Client: The target is profilin from Gymnophiona.

Target sequence: MSGWDCYIDSMMGTKVLQDAAIFGLHENNPSLWAGYKSGFLCKSTPQEINMLIGQDRNAILTKGACLGGQKVSVIKDNYIDDGTIDARTKNSCGGPTFAVSISRTKSALIMVVGKEGVHGGTVNTAVSPTVEYLTKSGY

Starting nanobody sequence: QVQLQESGGGLVQAGGSLRLSCVASGRTDALDYVVWFRQAPGKERKFVAAIFESRTAYAESVKGRFTISRDNAKNTVHLQMNSLKPEDTAVYYCHSPDARTRSSYWGKGTQVTVSS

Backbone model:
């Protein structure tokens, strides 16, 4: 049990998210600090995360990314500018897709997934106090 | 070391209002980031609202009825609860996580009871 679980609880408690995870970033070796255990984000591998936040932004925009085995398409890539990525899950079987919000702090990567029908803007608003606090705390 | 204390709970009729307060002793920045939770008897603790600077977030069940705010001059966080419903009956806790120490501070709670 990490001291980061309370941030997962607060974000999941808004009830607009189905998944949330926080990864610590340390020189190409990201590690899970906390996550919703039933979700897919906590299963993200270092390779998946390093590809997502890597230097080749064109590859991410054109080919998307994979997180915990779940394919996502990138909608808006502001990673270089402010550390944020707006994405959406892919569903090759024609089922629903979900908004994915990714925010980098100084030491961590915060990732969340919205419930069915929840717009990405609503997802971003729901997590904003947590993301802003961790960023300004130097994490 | 931080100690939090909630106040302002009580008995109110459905449709009424209450204003909860959370104060801290110890560090002056302990209320920079505050989360309100509530817990009904026999239920798990549930998120209500969070505030950091101008950013706020609310549980869907309270959105539009509850407003979280911070009074920097008094170093107090408030939860204004309007249009109260019997399902809002719970003990309300303020919570101050601290990322630097990885500590978690909770108040003792204040009872809110909404009668029909």
């Amino acid at each position: 049990m990490s001291g980061w679980d309370c941030y997962i609880d607060s974000m999941m408690g808004t009830k607009v998210l189905q998944d949330a995870a926080i990864f610590g970033l340390h020189e190409n070796n990201p590690s899970l600090w906390a996550g919703y255990k039933s979700g897919f984000l906590c299963k993200s591998t270092p390779q998946e995360i390093n590809m997502l936040i890597g230097q080749d932004r064109n590859a991410i925009l054109t080919k998307g990314a994979c997180l915990g085995g779940q394919k996502v398409s990138v909608i808006k890539d502001n990673y270089i500018d402010d550390g944020t990525i707006d994405a959406r899950t892919k569903n090759s079987c024609g089922g629903p897709t979900f908004a994915v919000s990714i925010s980098r702090t100084k030491s961590a990567l915060i990732m969340v997934v919205g419930k069915e029908g929840v717009h990405g803007g609503t997802v971003n608003t729901a997590v904003s106090p947590t993301v802003e606090y961790l960023t300004k705390s130097g994490y | 070391q931080v100690q939090l204390q909630e106040s302002g709970g009580g008995l109110v009729q459905a449709g009424g209002s209450l204003r909860l307060s959370c104060v801290a002793s110890g560090r002056t920045d302990a209320l920079d980031y505050v989360v309100w939770f509530r817990q009904a008897p026999g239920k798990e603790r549930k998120f209500v609202a969070a505030i950091f600077e101008s950013r706020t977030a609310y549980a869907e069940s309270v959105k539009g009825r509850f407003t979280i705010s911070r009074d920097n001059a008094k170093n107090t966080v408030h939860l204004q609860m309007n249009s109260l419903k019997p399902e809002d009956t719970a003990v309300y806790y303020c919570h101050s996580p601290d990322a630097r120490t990885r500590s978690s501070y909770w108040g003792k709670g204040t009872q809110v009871t909404v009668s029909s």

Consultant: Every structure and binding outcome here is computed, and nothing has been measured.

Client: Numbering sequentially along each chain, do you estimate that the nanobody replacement p.Ala99Trp strengthens, weakens or preserves binding?

Consultant: It weakens it greatly, by this estimate. Ala99, in CDR3, nestles against the target's Trp4, Tyr133 and Tyr139, while its backbone hydrogen-bonds to Tyr7 and Tyr133. With tryptophan, no reliable complex is predicted. The bulky ring probably cannot fit among those aromatic side chains.

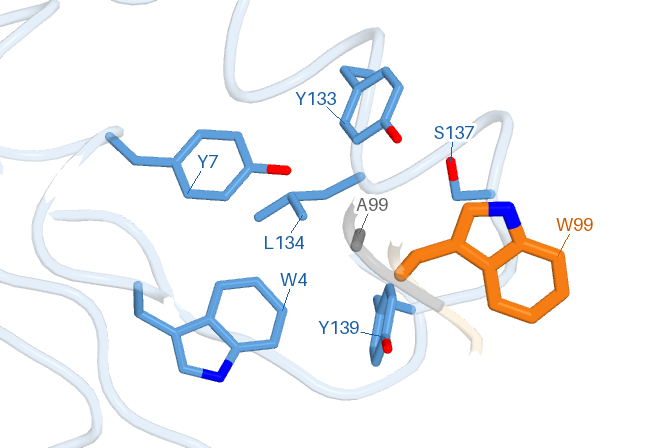
Replacement p.Ala99Trp near target Trp4, Tyr7, Tyr133 and Tyr139, with the old side chain gray, the new one orange and target residues blue. The close-ups each come from a single predicted structure, whose polar contacts are dashed; some don't hold up in repeat predictions, and the text doesn't count them.

Client: Is p.Asp98Glu likely to make the binder stickier?

Consultant: No, it is predicted to be far less sticky. Either acid at this CDR3 position only grazes the target's Tyr7 and Tyr133. The binder even gains contacts, with Phe37 meeting target Asp9 and Arg100 hydrogen-bonding to the backbone of target Tyr139, so the contacts do not explain the loss.

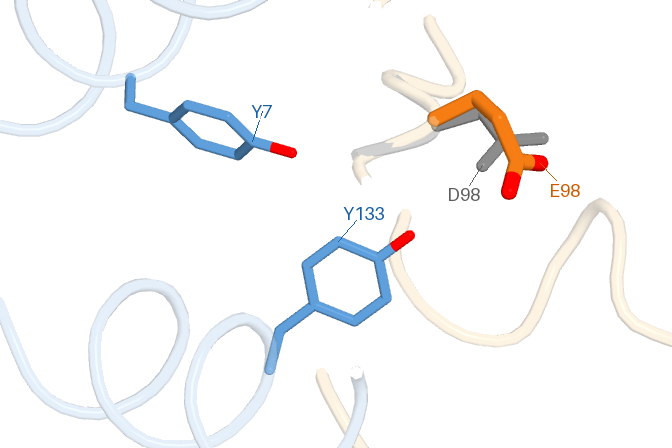
Replacement p.Asp98Glu beside target Tyr7 and Tyr133.

Client: What about p.Phe52Leu with p.Ala59Gly: good idea or bad idea for binding?

Consultant: Bad idea; predicted binding drops steeply. In CDR2, Phe52 lies against the target's Pro129, Glu132, Tyr133 and Lys136, while Ala59 just brushes its Gly13 and Thr14. The variant has no dependable docking position. Leucine reshapes a contact and glycine can loosen the backbone, but this pair cannot separate their effects.

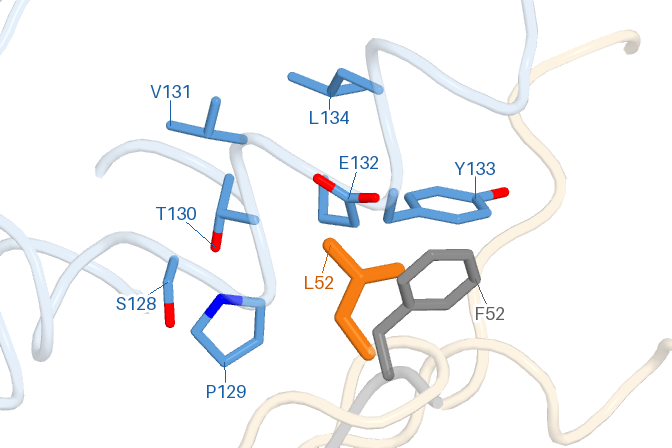
Replacement p.Phe52Leu laid onto the earlier design's pose, near target Pro129, Glu132 and Tyr133.

Client: How does the variant with p.Tyr33Val and p.Ile51Leu compare in affinity with the best design so far?

Consultant: It falls far short in the prediction. Tyr33, in CDR1, rests against the target's Tyr7, Pro129 and Tyr133 and hydrogen-bonds to Thr130. Ile51, in CDR2, hardly reaches target Pro129. No convincing complex emerges. Valine is probably too short to span the surface the ring covers, though the leucine may contribute.

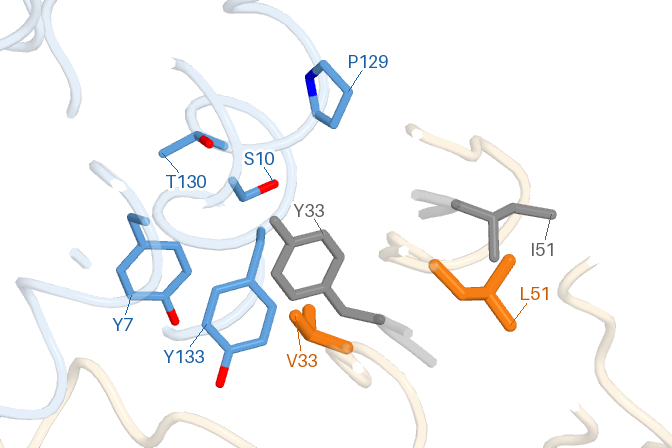
Replacements p.Tyr33Val and p.Ile51Leu, with target Tyr7, Pro129, Thr130 and Tyr133.

Client: Would p.Tyr33Asp with p.Ala57Gln strengthen, weaken or preserve binding?

Consultant: Weaken it severely, by this estimate. Aspartate puts a charge where the binder's ring meets a largely nonpolar patch. Glutamine adds length and polarity where Ala57, in CDR2, sits close against the target's Ala126 and Pro129. Either could explain why the variant finds no trustworthy placement.

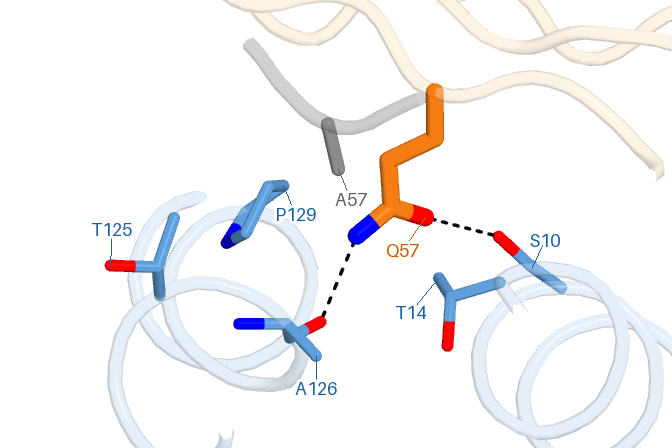
Replacement p.Ala57Gln near target Thr125, Ala126 and Pro129.

Client: Are p.Arg55Asn and p.Asp98Tyr together likely to make it stickier?

Consultant: No, likely much less sticky, according to the model. Arg55, in CDR2, lies along the target's Ser128, Pro129 and Glu132, and asparagine has neither its reach nor its positive charge. Tyrosine adds bulk at binder position 98, which has already proved sensitive. The complex becomes too uncertain to assign blame.

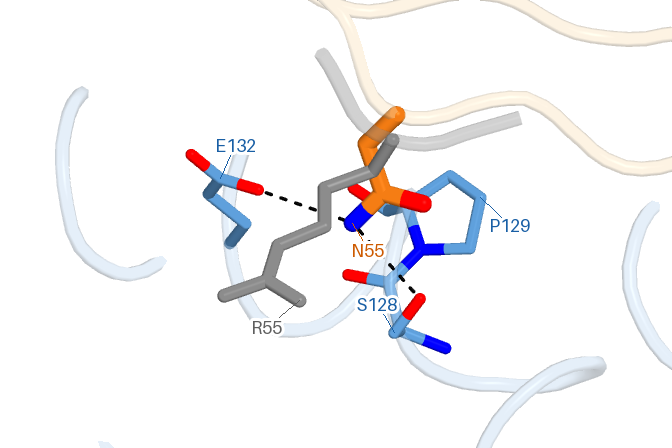
Replacement p.Arg55Asn beside target Ser128, Pro129 and Glu132.

Client: Next, p.Ala99Ser with p.Arg102Ser: good idea or bad?

Consultant: Bad idea; computed binding falls sharply. Serine brings a hydroxyl into the aromatic surroundings of the binder's Ala99, and shortening Arg102, also in CDR3, removes a long side chain that leans on target Trp4. No reliable binding arrangement remains. Both changes may weaken the loop's hold on this aromatic cluster.

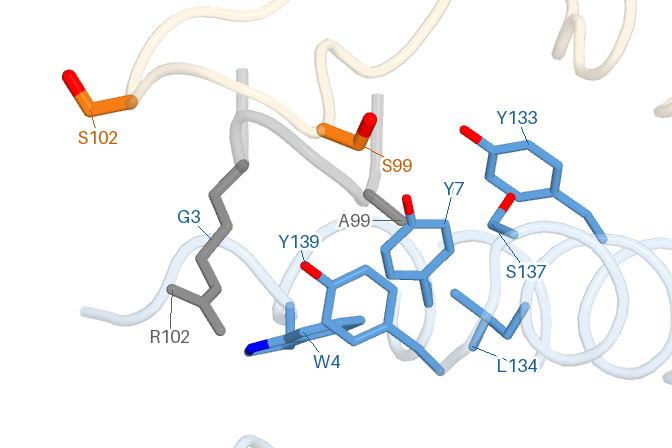
Replacements p.Ala99Ser and p.Arg102Ser laid onto the earlier design's pose, near target Trp4, Tyr7, Tyr133 and Tyr139.

Client: How does p.Leu31Ile with p.Ser104His compare with the best design so far?

Consultant: It outperforms it in the prediction, and both replacements carry forward. Position 31, in CDR1, makes no lasting target contact with either residue. Ser104, in CDR3, makes none either, but histidine reaches the target's Cys6 and hydrogen-bonds to the backbone of its Gly3. The binder's Arg102 also gains a hydrogen bond to target Tyr139. Histidine's extra reach is a plausible cause, though it is not tested alone.

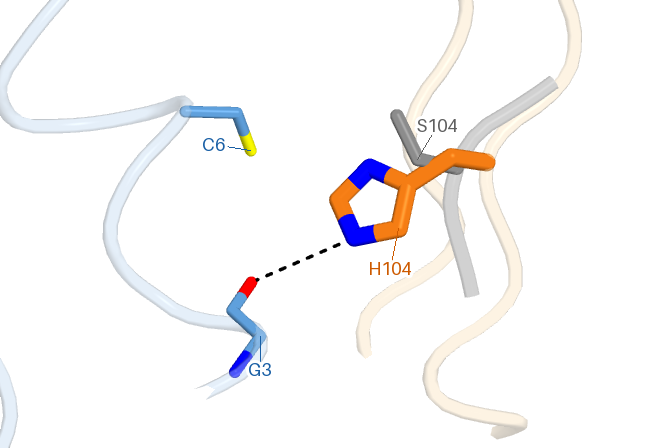
Replacement p.Ser104His beside target Gly3 and Cys6.

Client: On that new design, what is your estimate for p.Glu53Trp with p.Thr56Val?

Consultant: Binding weakens greatly, by this estimate. Both sit in CDR2, where Glu53 forms a salt bridge with the target's Lys136 and Thr56 only skims its Thr125 and Pro129. The variant cannot be docked with confidence. Trading the charge pair for a large neutral ring is the likelier cause, but valine cannot be cleared.

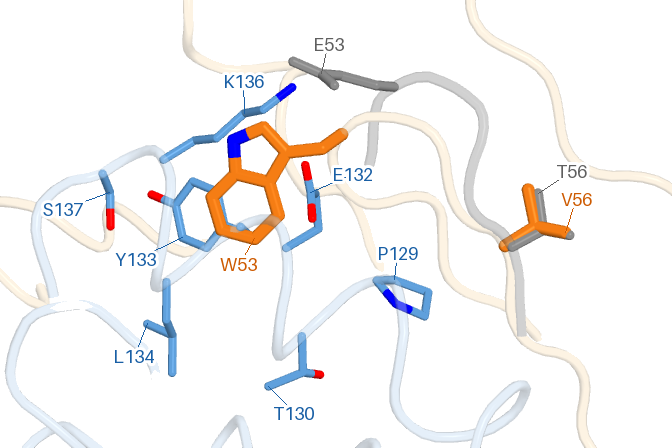
Replacements p.Glu53Trp and p.Thr56Val laid onto the earlier design's pose, near target Pro129, Glu132 and Lys136.

Client: Is p.Tyr33Asp with p.Asp98Ser likely to make the binder stickier?

Consultant: No, the prediction is far less sticky, with no credible complex. The binder again loses the ring that covers target Tyr7, Pro129 and Tyr133. Asp98 has only a glancing contact with target Tyr133, but changing it alone has already been costly, so either replacement could be responsible.

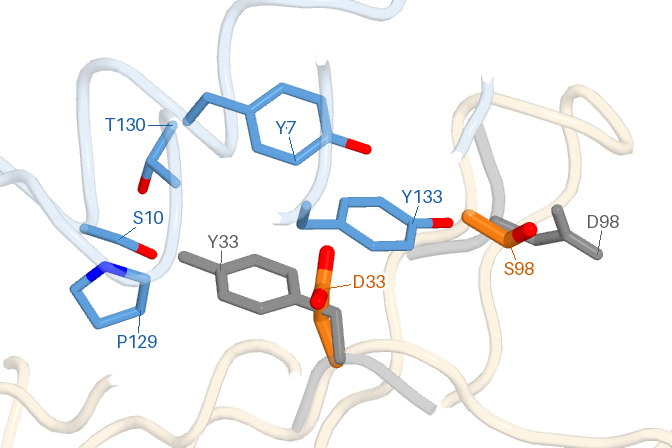
Replacements p.Tyr33Asp and p.Asp98Ser laid onto the earlier design's pose, near target Tyr7, Pro129, Thr130 and Tyr133.

Client: And p.Asp32Glu with p.Arg55Lys: good idea or bad?

Consultant: Good idea; predicted affinity rises, and both are kept. Glu32, in CDR1, touches target Tyr133 as the aspartate does. Lys55 preserves the contacts with target Ser128, Pro129 and Glu132, but not the salt bridge that arginine makes to Glu132 in the preceding design. The binder's His104 also loses its hydrogen bond to target Gly3. Both replacements conserve charge, and the contacts do not account for the gain.

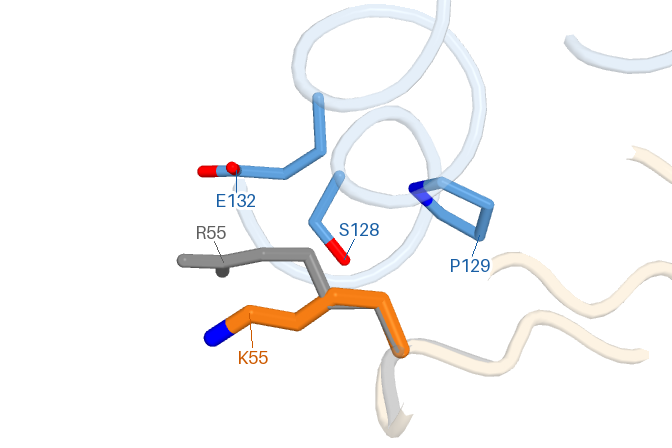
Replacement p.Arg55Lys beside target Ser128, Pro129 and Glu132.

Client: How does p.Ala50Leu with p.Phe52Tyr compare with the best design so far?

Consultant: It falls short in the prediction. Leu50, in CDR2, presses on target Pro129, which alanine scarcely reaches, and the binder's His95 picks up target Cys6. But Tyr52 keeps only target Glu132 and Tyr133, giving up Pro129 and Lys136. The binder's Tyr33 and Ala57 lose Pro129 too, and Ala57 also loses target Ala126. The combined bulk may push these neighbors off the helix.

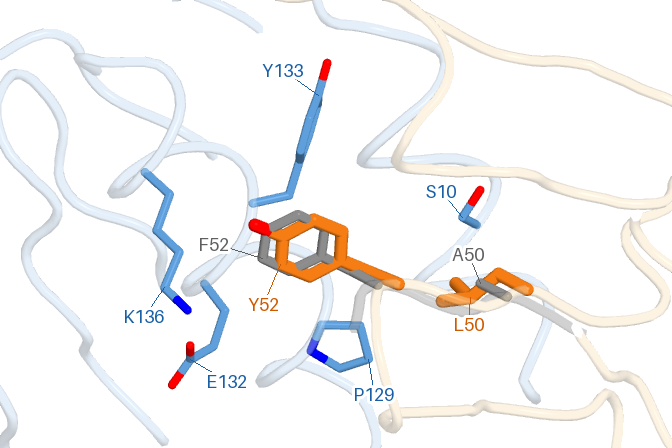
Replacements p.Phe52Tyr and p.Ala50Leu near target Pro129, Glu132, Tyr133 and Lys136.

Client: Does p.Phe52Leu alone strengthen, weaken or preserve binding?

Consultant: It weakens it greatly, by this estimate. The phenylalanine's contacts with target Pro129, Glu132, Tyr133 and Lys136 give way to no well-defined complex. Leucine is therefore enough to do the damage in this design. Its branched shape may sit poorly against the helix, even though it is hydrophobic.

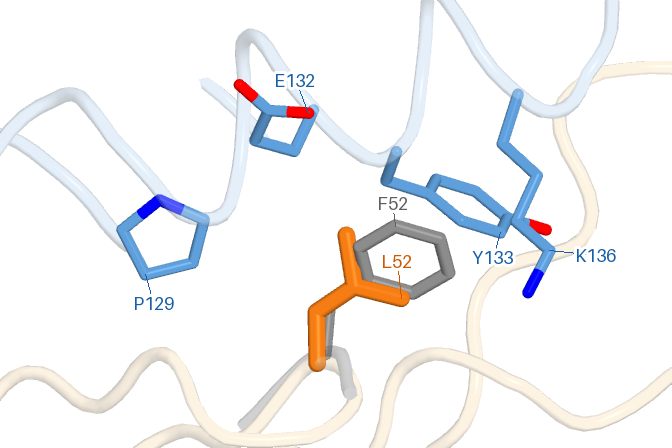
Replacement p.Phe52Leu near target Pro129, Glu132, Tyr133 and Lys136.

Client: Is p.Tyr33Phe likely to make it stickier?

Consultant: No, predicted binding is about unchanged, so tyrosine stays. Phenylalanine still covers the target's Tyr7, Pro129 and Tyr133, and it touches Thr130 without the hydrogen bond. Taken with the valine and aspartate variants, this suggests that the ring matters and the hydroxyl is dispensable.

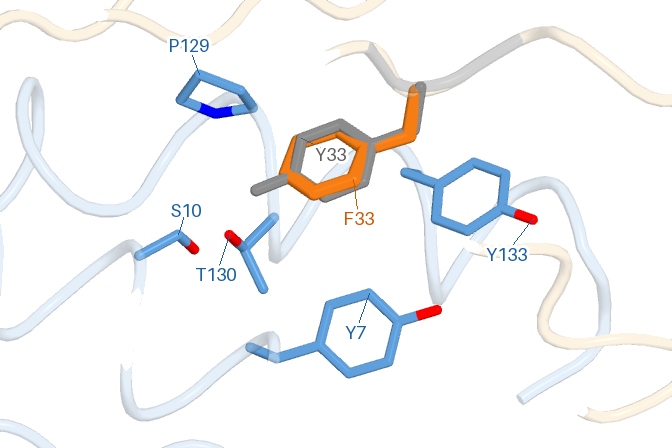
Replacement p.Tyr33Phe among target Tyr7, Pro129, Thr130 and Tyr133.

Client: Then p.Phe52Ala: good idea or bad?

Consultant: Good idea; modelled affinity rises, and alanine is kept. It retains target Pro129 and Glu132 while letting go of Tyr133 and Lys136. The binder's Glu53 now meets target Glu132 and makes a backbone hydrogen bond to it, despite their like charges, while binder Tyr33 loses its bond to target Thr130. A tiny side chain may let CDR2 settle closer to the helix, which leucine may prevent without offering phenylalanine's flat face in return.

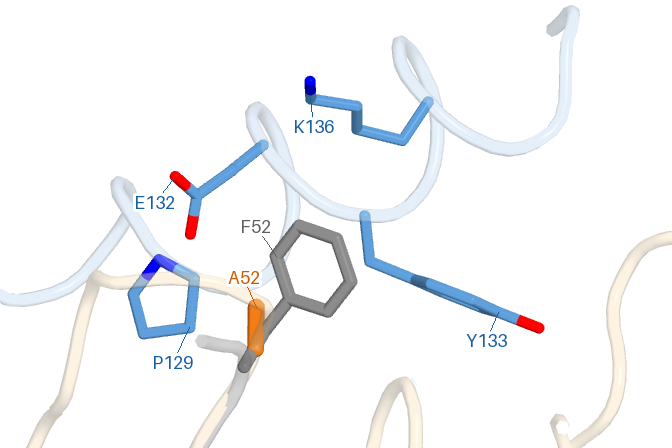
Replacement p.Phe52Ala near target Pro129, Glu132, Tyr133 and Lys136.

Client: How does p.Tyr58Ile compare with the best design so far?

Consultant: It matches it closely in the prediction, and tyrosine stays. Either residue at this CDR2 position makes only marginal contact with target Thr14, so there is probably little to gain or lose.

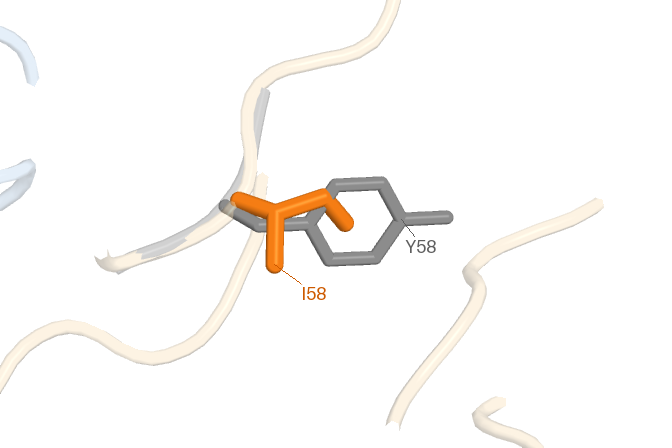
Replacement p.Tyr58Ile, with no target residue close enough to be drawn.

Client: Which design is best overall?

Consultant: The one carrying p.Leu31Ile, p.Asp32Glu, p.Phe52Ala, p.Arg55Lys and p.Ser104His. It is predicted to bind far better than the starting nanobody, with a confidently modelled interface.

Final sequence: QVQLQESGGGLVQAGGSLRLSCVASGRTDAIEYVVWFRQAPGKERKFVAAIAESKTAYAESVKGRFTISRDNAKNTVHLQMNSLKPEDTAVYYCHSPDARTRSHYWGKGTQVTVSS

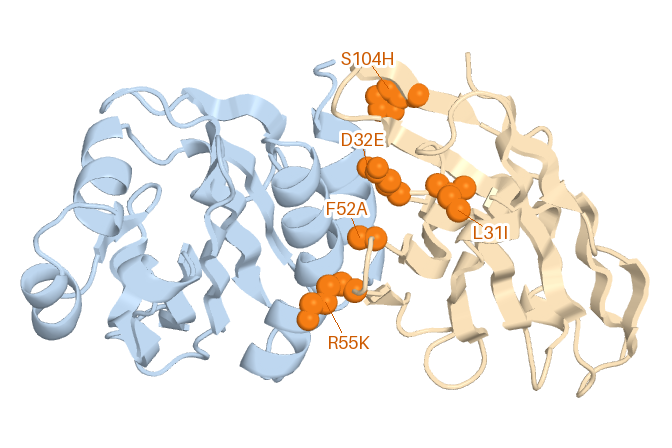
The whole final complex, with the target pale blue, the binder pale orange and side chains that differ from the start as orange spheres.

Client: What does this target want from a binder?

Consultant: The predictions favor covering its helical surface around Trp4, Cys6, Tyr7, Pro129, Glu132 and Tyr133. At the center, they favor an aromatic ring at binder position 33, either tyrosine or phenylalanine.

In CDR2, they favor alanine at 52, which lets the loop's backbone hydrogen-bond to target Glu132. The best design also keeps a small Ala57 on target Pro129, an acidic Glu53 paired with target Lys136, and a long, positive Lys55 along target Glu132, although these positions are only varied in pairs.

In CDR3, they favor keeping Asp98 and a small Ala99, with the backbones of Pro97 and Ala99 bonded to target Tyr133. Arg102 reaches target Trp4 and Tyr139, and His104 reaches target Cys6. The framework's Phe47 and Glu60 hold the edge around target Thr14, but remain untested.

The predictions argue against tryptophan at binder position 99, leucine at 52 and even glutamate at 98. Less certainly, they disfavor losing the ring at 33, losing the acid at 53, or enlarging 50 and 52 together. Close fit appears to count for more here than added bulk.